# Binder substitutions at a helical site on an OsmC-like protein

The target is an OsmC-like protein, and the sequence used here may represent one domain of it. Its site is a helical surface that combines arginines with polar and hydrophobic side chains. The starting design, a 93-residue minibinder, faces this surface mainly through its third and fourth helices. All structures and binding effects described here, however plausible, are computed rather than measured.

Target sequence: MTLKANNKGFQLMSPHGIMDINKEGDFTPGDLLETSIGACSGLVFRRLLANRGINYSELTIETERETAKEKPNPITKVGVHVTIKGNNFDEKLLRRLFTHVYTNCTIAQSVKGVIEVEETLDIVQTLDVEQTDSPSGSI

Starting binder sequence: SNNMAEAAREFEKSIRNGDTSGLKVMAQQMDDSEDGDILVNMAATAIKSGEKSEYQDVIDEYQEVAKKEKDPEKKEFLRELVAIVKEFVKENQ

Structure prediction before any mutation:
Amino acid sequence: MTLKANNKGFQLMSPHGIMDINKEGDFTPGDLLETSIGACSGLVFRRLLANRGINYSELTIETERETAKEKPNPITKVGVHVTIKGNNFDEKLLRRLFTHVYTNCTIAQSVKGVIEVEETLDIVQTLDVEQTDSPSGSI
Amino acid sequence: SNNMAEAAREFEKSIRNGDTSGLKVMAQQMDDSEDGDILVNMAATAIKSGEKSEYQDVIDEYQEVAKKEKDPEKKEFLRELVAIVKEFVKENQ
């Protein structure tokens, strides 16, 4: 990986594309650290879902960070909030699988003891309506 | 193979002794390093906690990886690891 200086900061020179890294108008170094933790966690969960053949309509990750108030304001906490959307989920299974995300996330484990990583799962689903066997209001 | 048979013995030893030393040899038998890492880390979590639910997660994940495995030797290897964990859980009710 090569970073090349320019007038605003640096460009990440990659065979997969170019990314502008600066403190204004583009991705900040903090954005990259925060989202690297988020993407790593997401890739783990995606693999666990794929291994179980679990289908979903959407899998999204929202991240935020907290910094210390003393300069140079190091990152102290990263939140990773995963949302899965779909139909007829086994919610207990999803919750069990999610408990293995943190321990399998290389980037989260690389910052263990320095940056607190908080991970949450939000399950948004539509359940099929079961047909009732009894007539409504007859008893 | 002899390598898989040795890896299964080292895995069983780790499970029964409550240590993680034999798990790396198991991971070396996996083609997909991401699956190998997940399998090792789940087993390590179960060993460190001693919780039956964590061992059940190991059984379930190893079975699902075995289902998708196309190499018959690796598929049978994973099934052997599942059998080891199931027997351990049964014996340590």

Each round alters the reference, meaning the best design so far, and is compared with it. Residues belong to the binder unless labelled as the target's.

Round 1. S53E+E54D changes neighbours in helix 4, where S53 only grazes target R96 and E54 forms a salt bridge with it. Relative to the starting design, the pair makes the predicted interaction stronger, and it is carried forward. E53 and D54 both form salt bridges with target R96. The added negative charge plausibly suits this arginine, although neither substitution is tested alone.

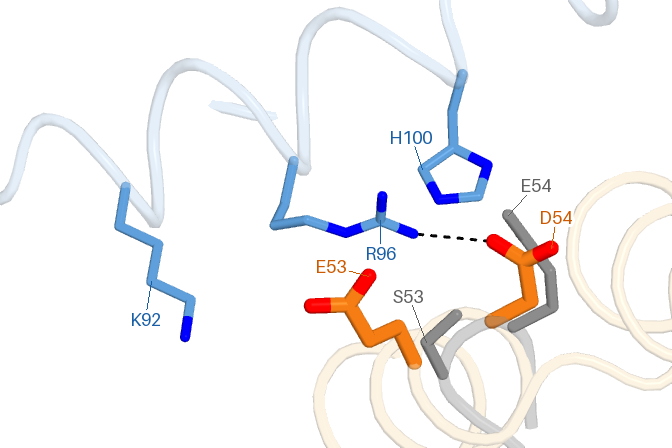
S53E+E54D near target K92, R96 and H100, with old side chains in gray, new ones in orange and target residues in blue. Here and below, any dashes link polar atoms that lie close in one sampled model; the text goes by what most predictions agree on, which may be fewer bonds.

Round 2. D35E+D60S alters both interface helices. In helix 3, D35 forms a salt bridge with target R47 and a hydrogen bond to target N51, while D60 in helix 4 brushes target R52. For this variant, we'd expect weaker binding than the reference's, so it is dropped. E35 keeps the salt bridge but loses the hydrogen bond, S60 remains marginal, and I38 loses its packing against target L48. The longer acid may fit poorly, though D60S could contribute.

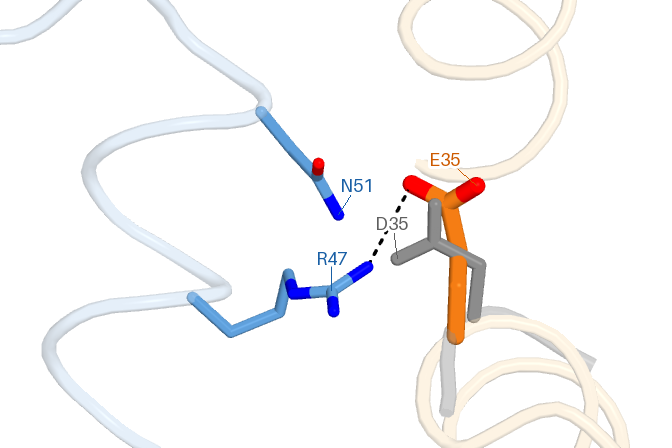
D35E beside target R47 and N51.

Round 3. E53Q+E64L removes two charges from helix 4, where E53 pairs with target R96 and E64 rests against target R52. With both substitutions, the complex is predicted to be less stable, and the reference stands. Q53 touches target R96 without a salt bridge, and L64 still lies against target R52. The lost charge pair is a likely cause, but the two effects cannot be separated.

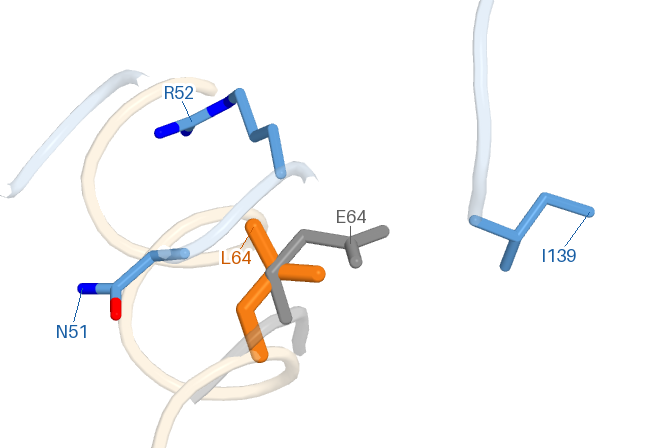
E64L with target N51, R52 and I139.

Round 4. D37M replaces a helix 3 aspartate that makes only glancing contact with target N104. Should it be adopted, the target is expected to be held more tightly, and this variant becomes the reference. M37 lightly touches target N104 and T106. Such faint contacts explain little, though an uncharged side chain may be easier to shield from water at the interface edge.

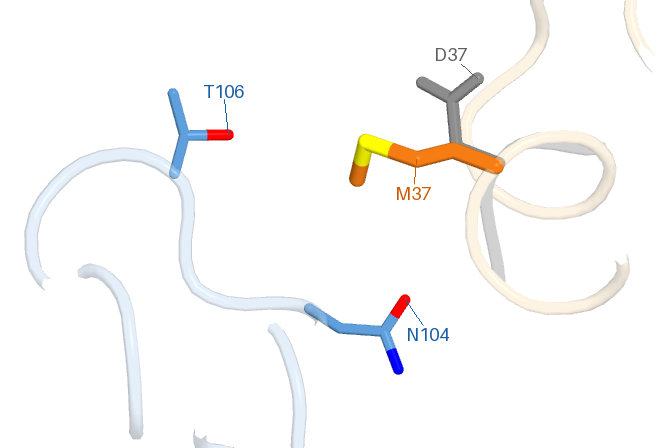
D37M near target N104 and T106.

Round 5. D57W places tryptophan in helix 4, where D57 lies against target R96 and H100, forming a salt bridge with the first and a hydrogen bond to the second. Relative to the reference, it makes the computed interaction far weaker and is discarded. The variant cannot be placed reliably on the target, so its contacts are unknown. The bulky ring probably neither fits nor replaces the acid's polar interactions.

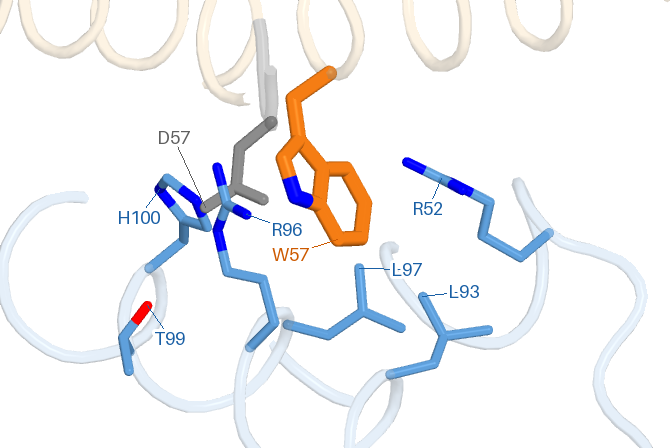
D57W with target R52, L93, R96, L97, T99 and H100.

Round 6. E64A shortens the helix 4 glutamate that leans on target R52. For the E64A variant, we'd expect binding to be stronger than the reference's, and the substitution is kept. A64 only skims target N51 and R52, so new contacts do not explain the gain. A long, flexible glutamate that forms no salt bridge may cost more to hold in place than it contributes.

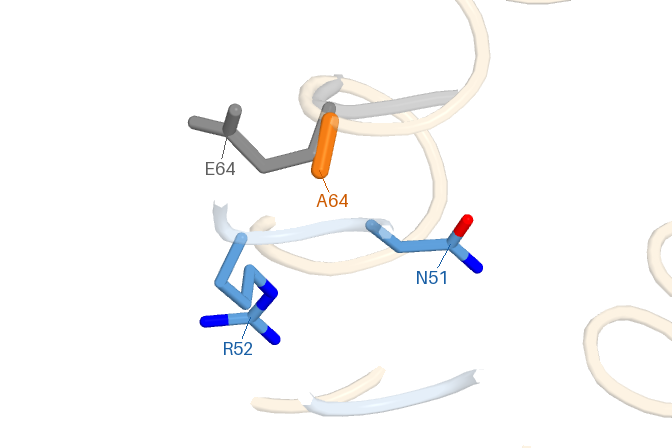
E64A beside target N51 and R52.

Round 7. D35Q puts a neutral amide in place of the acid linking target R47 and N51. Assuming the binder acquires it, the modelled complex is about as stable as before, and the reference is unchanged. Q35 keeps the hydrogen bond to target N51 but loses the salt bridge. Among other shifts, D32 gains a salt bridge with target R47, which may compensate.

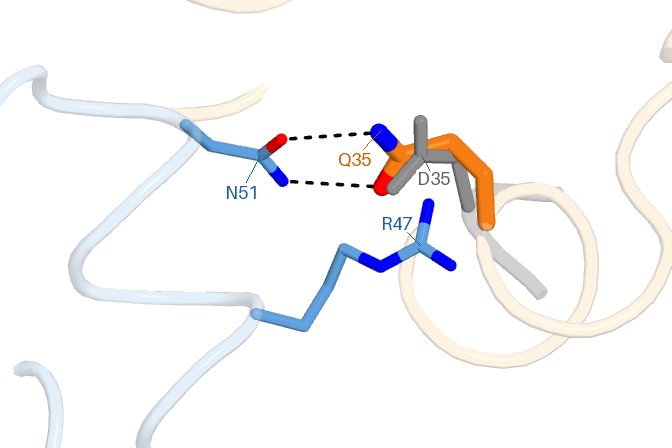
D35Q with target R47 and N51.

Round 8. E34M replaces a helix 3 glutamate that lies along target R47 and forms a salt bridge with it. With methionine here, the target is predicted to be held more tightly, and E34M joins the reference. M34 gives up the charge pair but nestles against both target L43 and R47. Nonpolar contact with the leucine and the arginine's hydrocarbon stem appears to outweigh that loss.

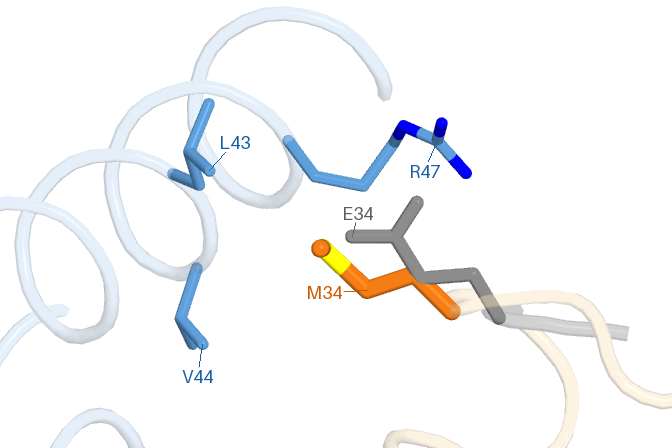
E34M near target L43, V44 and R47.

Round 9. M42S exchanges the helix 3 methionine resting on target H100 for a small polar residue. Relative to the reference, it makes the predicted interaction weaker, so M42 stays. S42 has no persistent target contact, although A64 settles against target N51. Serine is probably too short to cover the histidine ring.

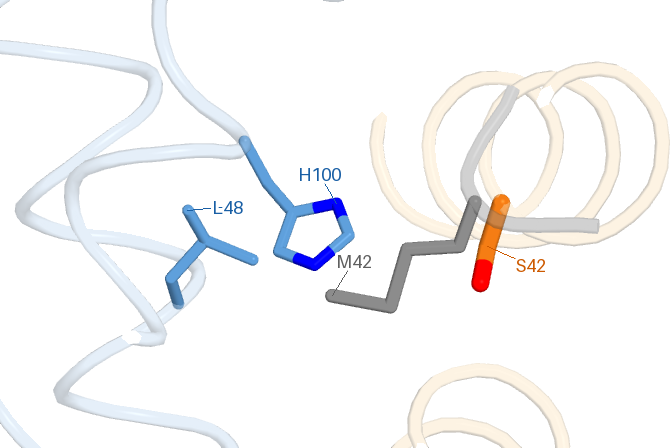
M42S with target L48 and H100.

Round 10. E61V replaces the helix 4 glutamate that makes a hydrogen bond to target N51 and a salt bridge with target R52. For this variant, we'd expect far weaker binding than the reference's, and it is set aside. V61 makes neither interaction and merely grazes target L97, while N41 loses its hydrogen bond to the backbone of target T103. New contacts from V65 and K68 apparently cannot make up for the missing carboxylate.

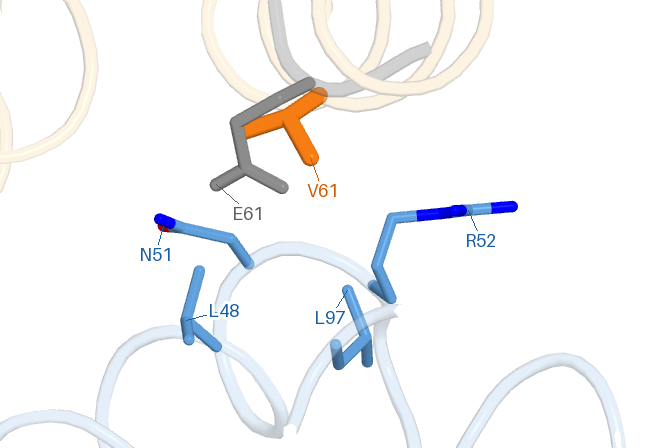
E61V among target L48, N51, R52 and L97.

Round 11. N41Q lengthens a helix 3 amide that sits against target N104 and hydrogen-bonds to both that residue and the backbone of target T103. Assuming the binder acquires it, the complex is predicted to be about as stable as before, and N41 is retained. Q41 preserves the packing but neither hydrogen bond. Those bonds may add little, since water offers the same groups alternative partners.

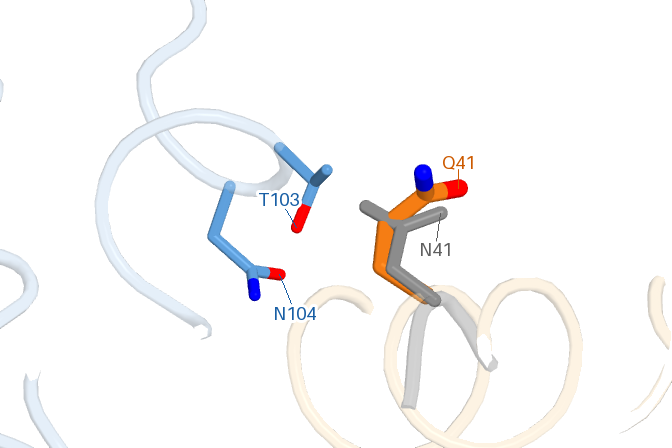
N41Q beside target T103 and N104.

Round 12. M34Q+D60F changes the methionine lying against target L43 and R47, together with the aspartate at the fringe of target R52. Should the pair be adopted, the target is expected to be held more weakly, so neither is kept. Q34 still contacts target R47 but trades packing against target L43 for a hydrogen bond to its backbone. F60 hardly engages target R52. Lost nonpolar contact at position 34 is a plausible cause, though it is not isolated.

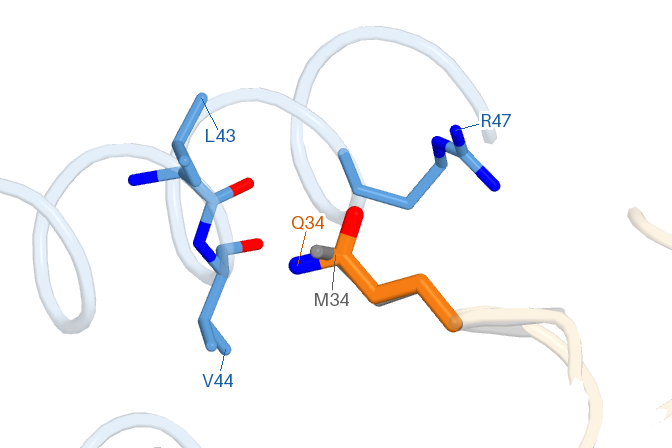
M34Q near target L43, V44 and R47.

Round 13. D57P puts proline in place of the aspartate bonded to target R96 and H100. Relative to the reference, it makes the modelled interaction far weaker and is rejected. P57 touches target H100 but makes neither polar interaction, and D54 also loses its salt bridge with target R96. Beyond these losses, proline lacks a backbone amide hydrogen and may distort helix 4.

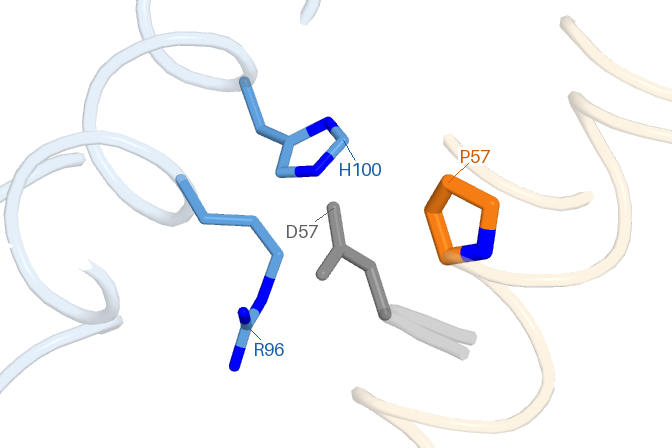
D57P with target R96 and H100.

Round 14. D60L introduces a hydrophobic side chain where D60 just reaches target R52. For the D60L variant, we'd expect binding on par with the reference's, and D60 remains. L60 is equally peripheral, while A64 gains contact with target N51. This tolerance suggests, without proving, that the accompanying substitutions account for the outcomes of rounds 2 and 12.

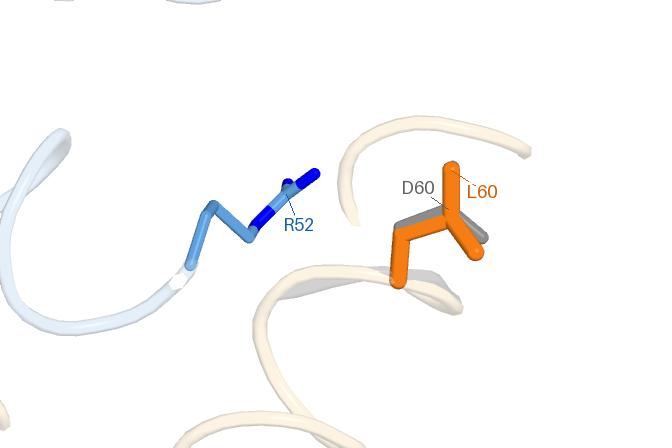
D60L beside target R52.

Round 15. D35N swaps the acid that engages target R47 and N51 for an amide of similar size. With this substitution, the computed complex is about as stable as before, leaving the reference in place. N35 hydrogen-bonds to both target residues. Together with D35Q, this suggests that the charge is dispensable if the bond to target N51 survives.

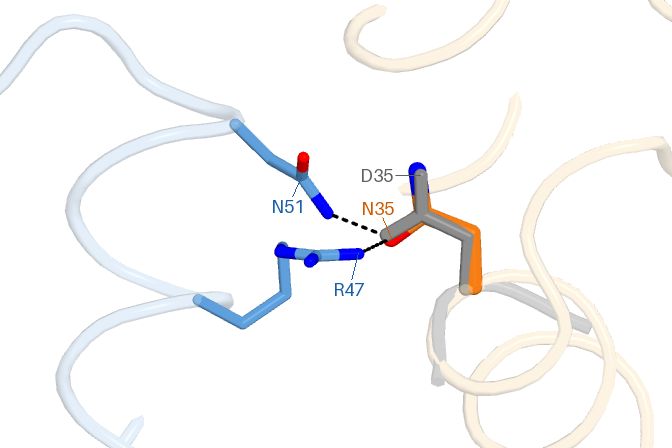
D35N near target R47 and N51.

Round 16. D35Y brings an aromatic ring to the same position, where aspartate bridges target R47 and N51. Should it be adopted, the target is predicted to be held far more weakly, so D35 stays. Y35 lies against target R47 with neither the salt bridge nor the hydrogen bond, and K68 also loses its hydrogen bond to target N51. The ring is probably too large for this polar network.

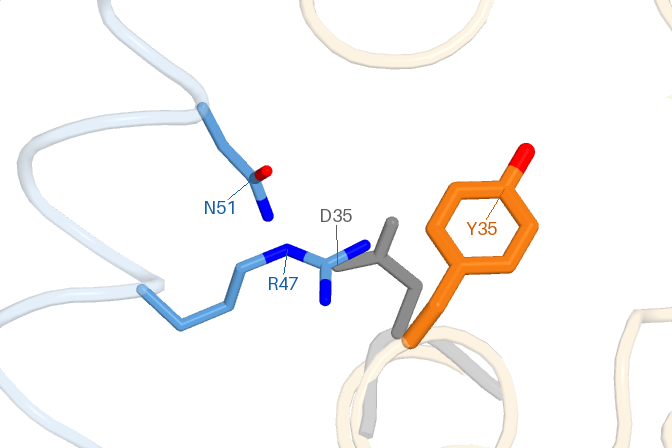
D35Y with target R47 and N51.

Round 17. E53T+D57E changes E53, which in the current reference only brushes target R96, and D57, the partner of target R96 and H100. Relative to the reference, the pair makes the predicted interaction weaker and is not retained. T53 has no lasting contact, whereas E57 preserves the aspartate's interactions. D60 replaces D54 in a salt bridge with target R96. The longer acid may disturb the local geometry, but the contacts do not single out either substitution.

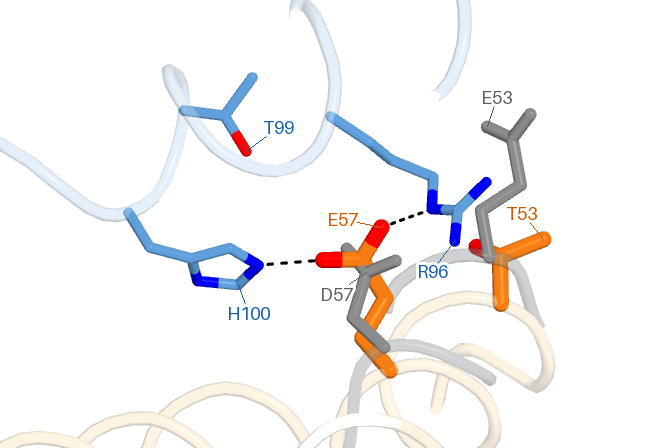
E53T+D57E near target R96, T99 and H100.

Round 18. D57K reverses the charge of the residue that pairs with target R96 and hydrogen-bonds to target H100. Assuming the binder acquires it, the complex is expected to be far less stable, and the reference is kept. No dependable bound arrangement emerges, so new contacts cannot be assigned. Repulsion between the lysine and target R96 is a likely explanation.

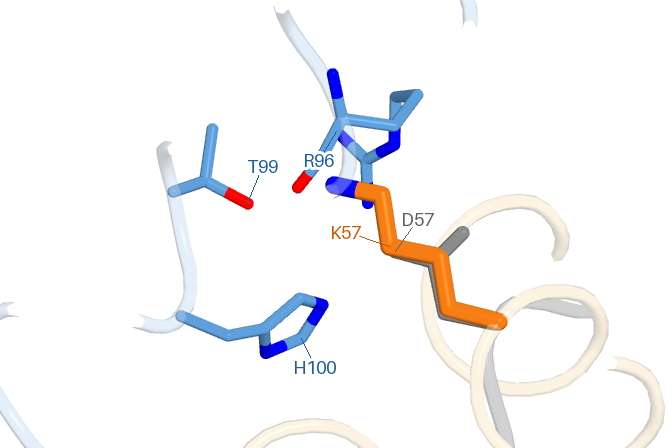
The D57K variant laid onto the earlier design's pose, with target R96, T99 and H100.

Round 19. D54T substitutes a small neutral residue for a helix 4 aspartate that forms a salt bridge with target R96. Should it be adopted, the target is predicted to be held about equally tightly, and the reference stands. T54 makes only faint contact with the arginine. The lost salt bridge appears secondary, perhaps because D57 already pairs with the same residue.

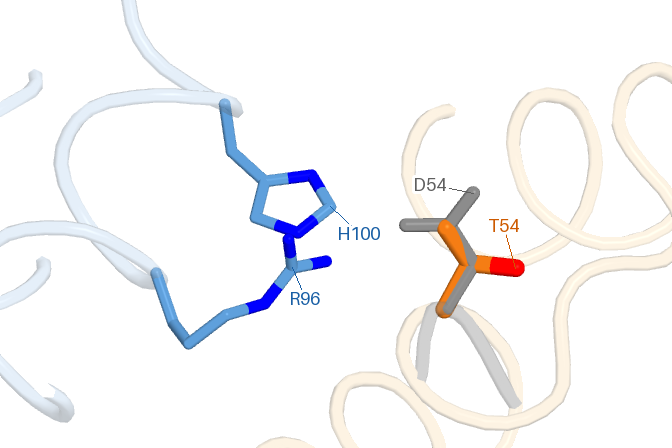
D54T beside target R96 and H100.

The best design overall is the reference established in round 8, which carries E34M+D37M+S53E+E54D+E64A. It is predicted to bind far better than the starting design, and its interface is modelled with confidence.

Final binder sequence: SNNMAEAAREFEKSIRNGDTSGLKVMAQQMDDSMDGMILVNMAATAIKSGEKEDYQDVIDEYQAVAKKEKDPEKKEFLRELVAIVKEFVKENQ

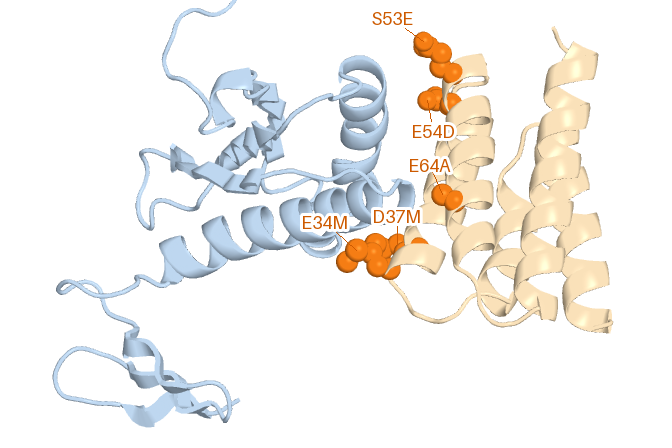
The whole final complex, with the target in pale blue, the binder in pale orange and side chains that differ from the start as orange spheres.

On binder helix 4, the predictions favor two acidic anchors: aspartate at 57 facing target R96 and H100, and glutamate at 61 facing target N51 and R52. Alanine is preferred to glutamate at 64. Glutamate at 53 may help, although it is only examined in paired substitutions. Positions 54 and 60 look more permissive, accepting threonine and leucine respectively.

On binder helix 3, the predictions favor methionine at 34 against target L43 and R47, at 37 against target N104, and at 42 against target H100. Position 35 suits a modestly sized polar residue that hydrogen-bonds to target N51, with aspartate, asparagine and glutamine performing alike. Position 41 accepts either amide. I38 contacts target R47, L48 and N104, but its importance is untested.

The substitutions to avoid, judging by the largest predicted losses, are tryptophan, proline or lysine at 57, valine at 61 and tyrosine at 35. Serine at 42 is also unfavorable. Despite the site's arginines, acids are not preferred everywhere: the predictions favor a few well-placed carboxylates supported by nonpolar packing from the neighbouring helix.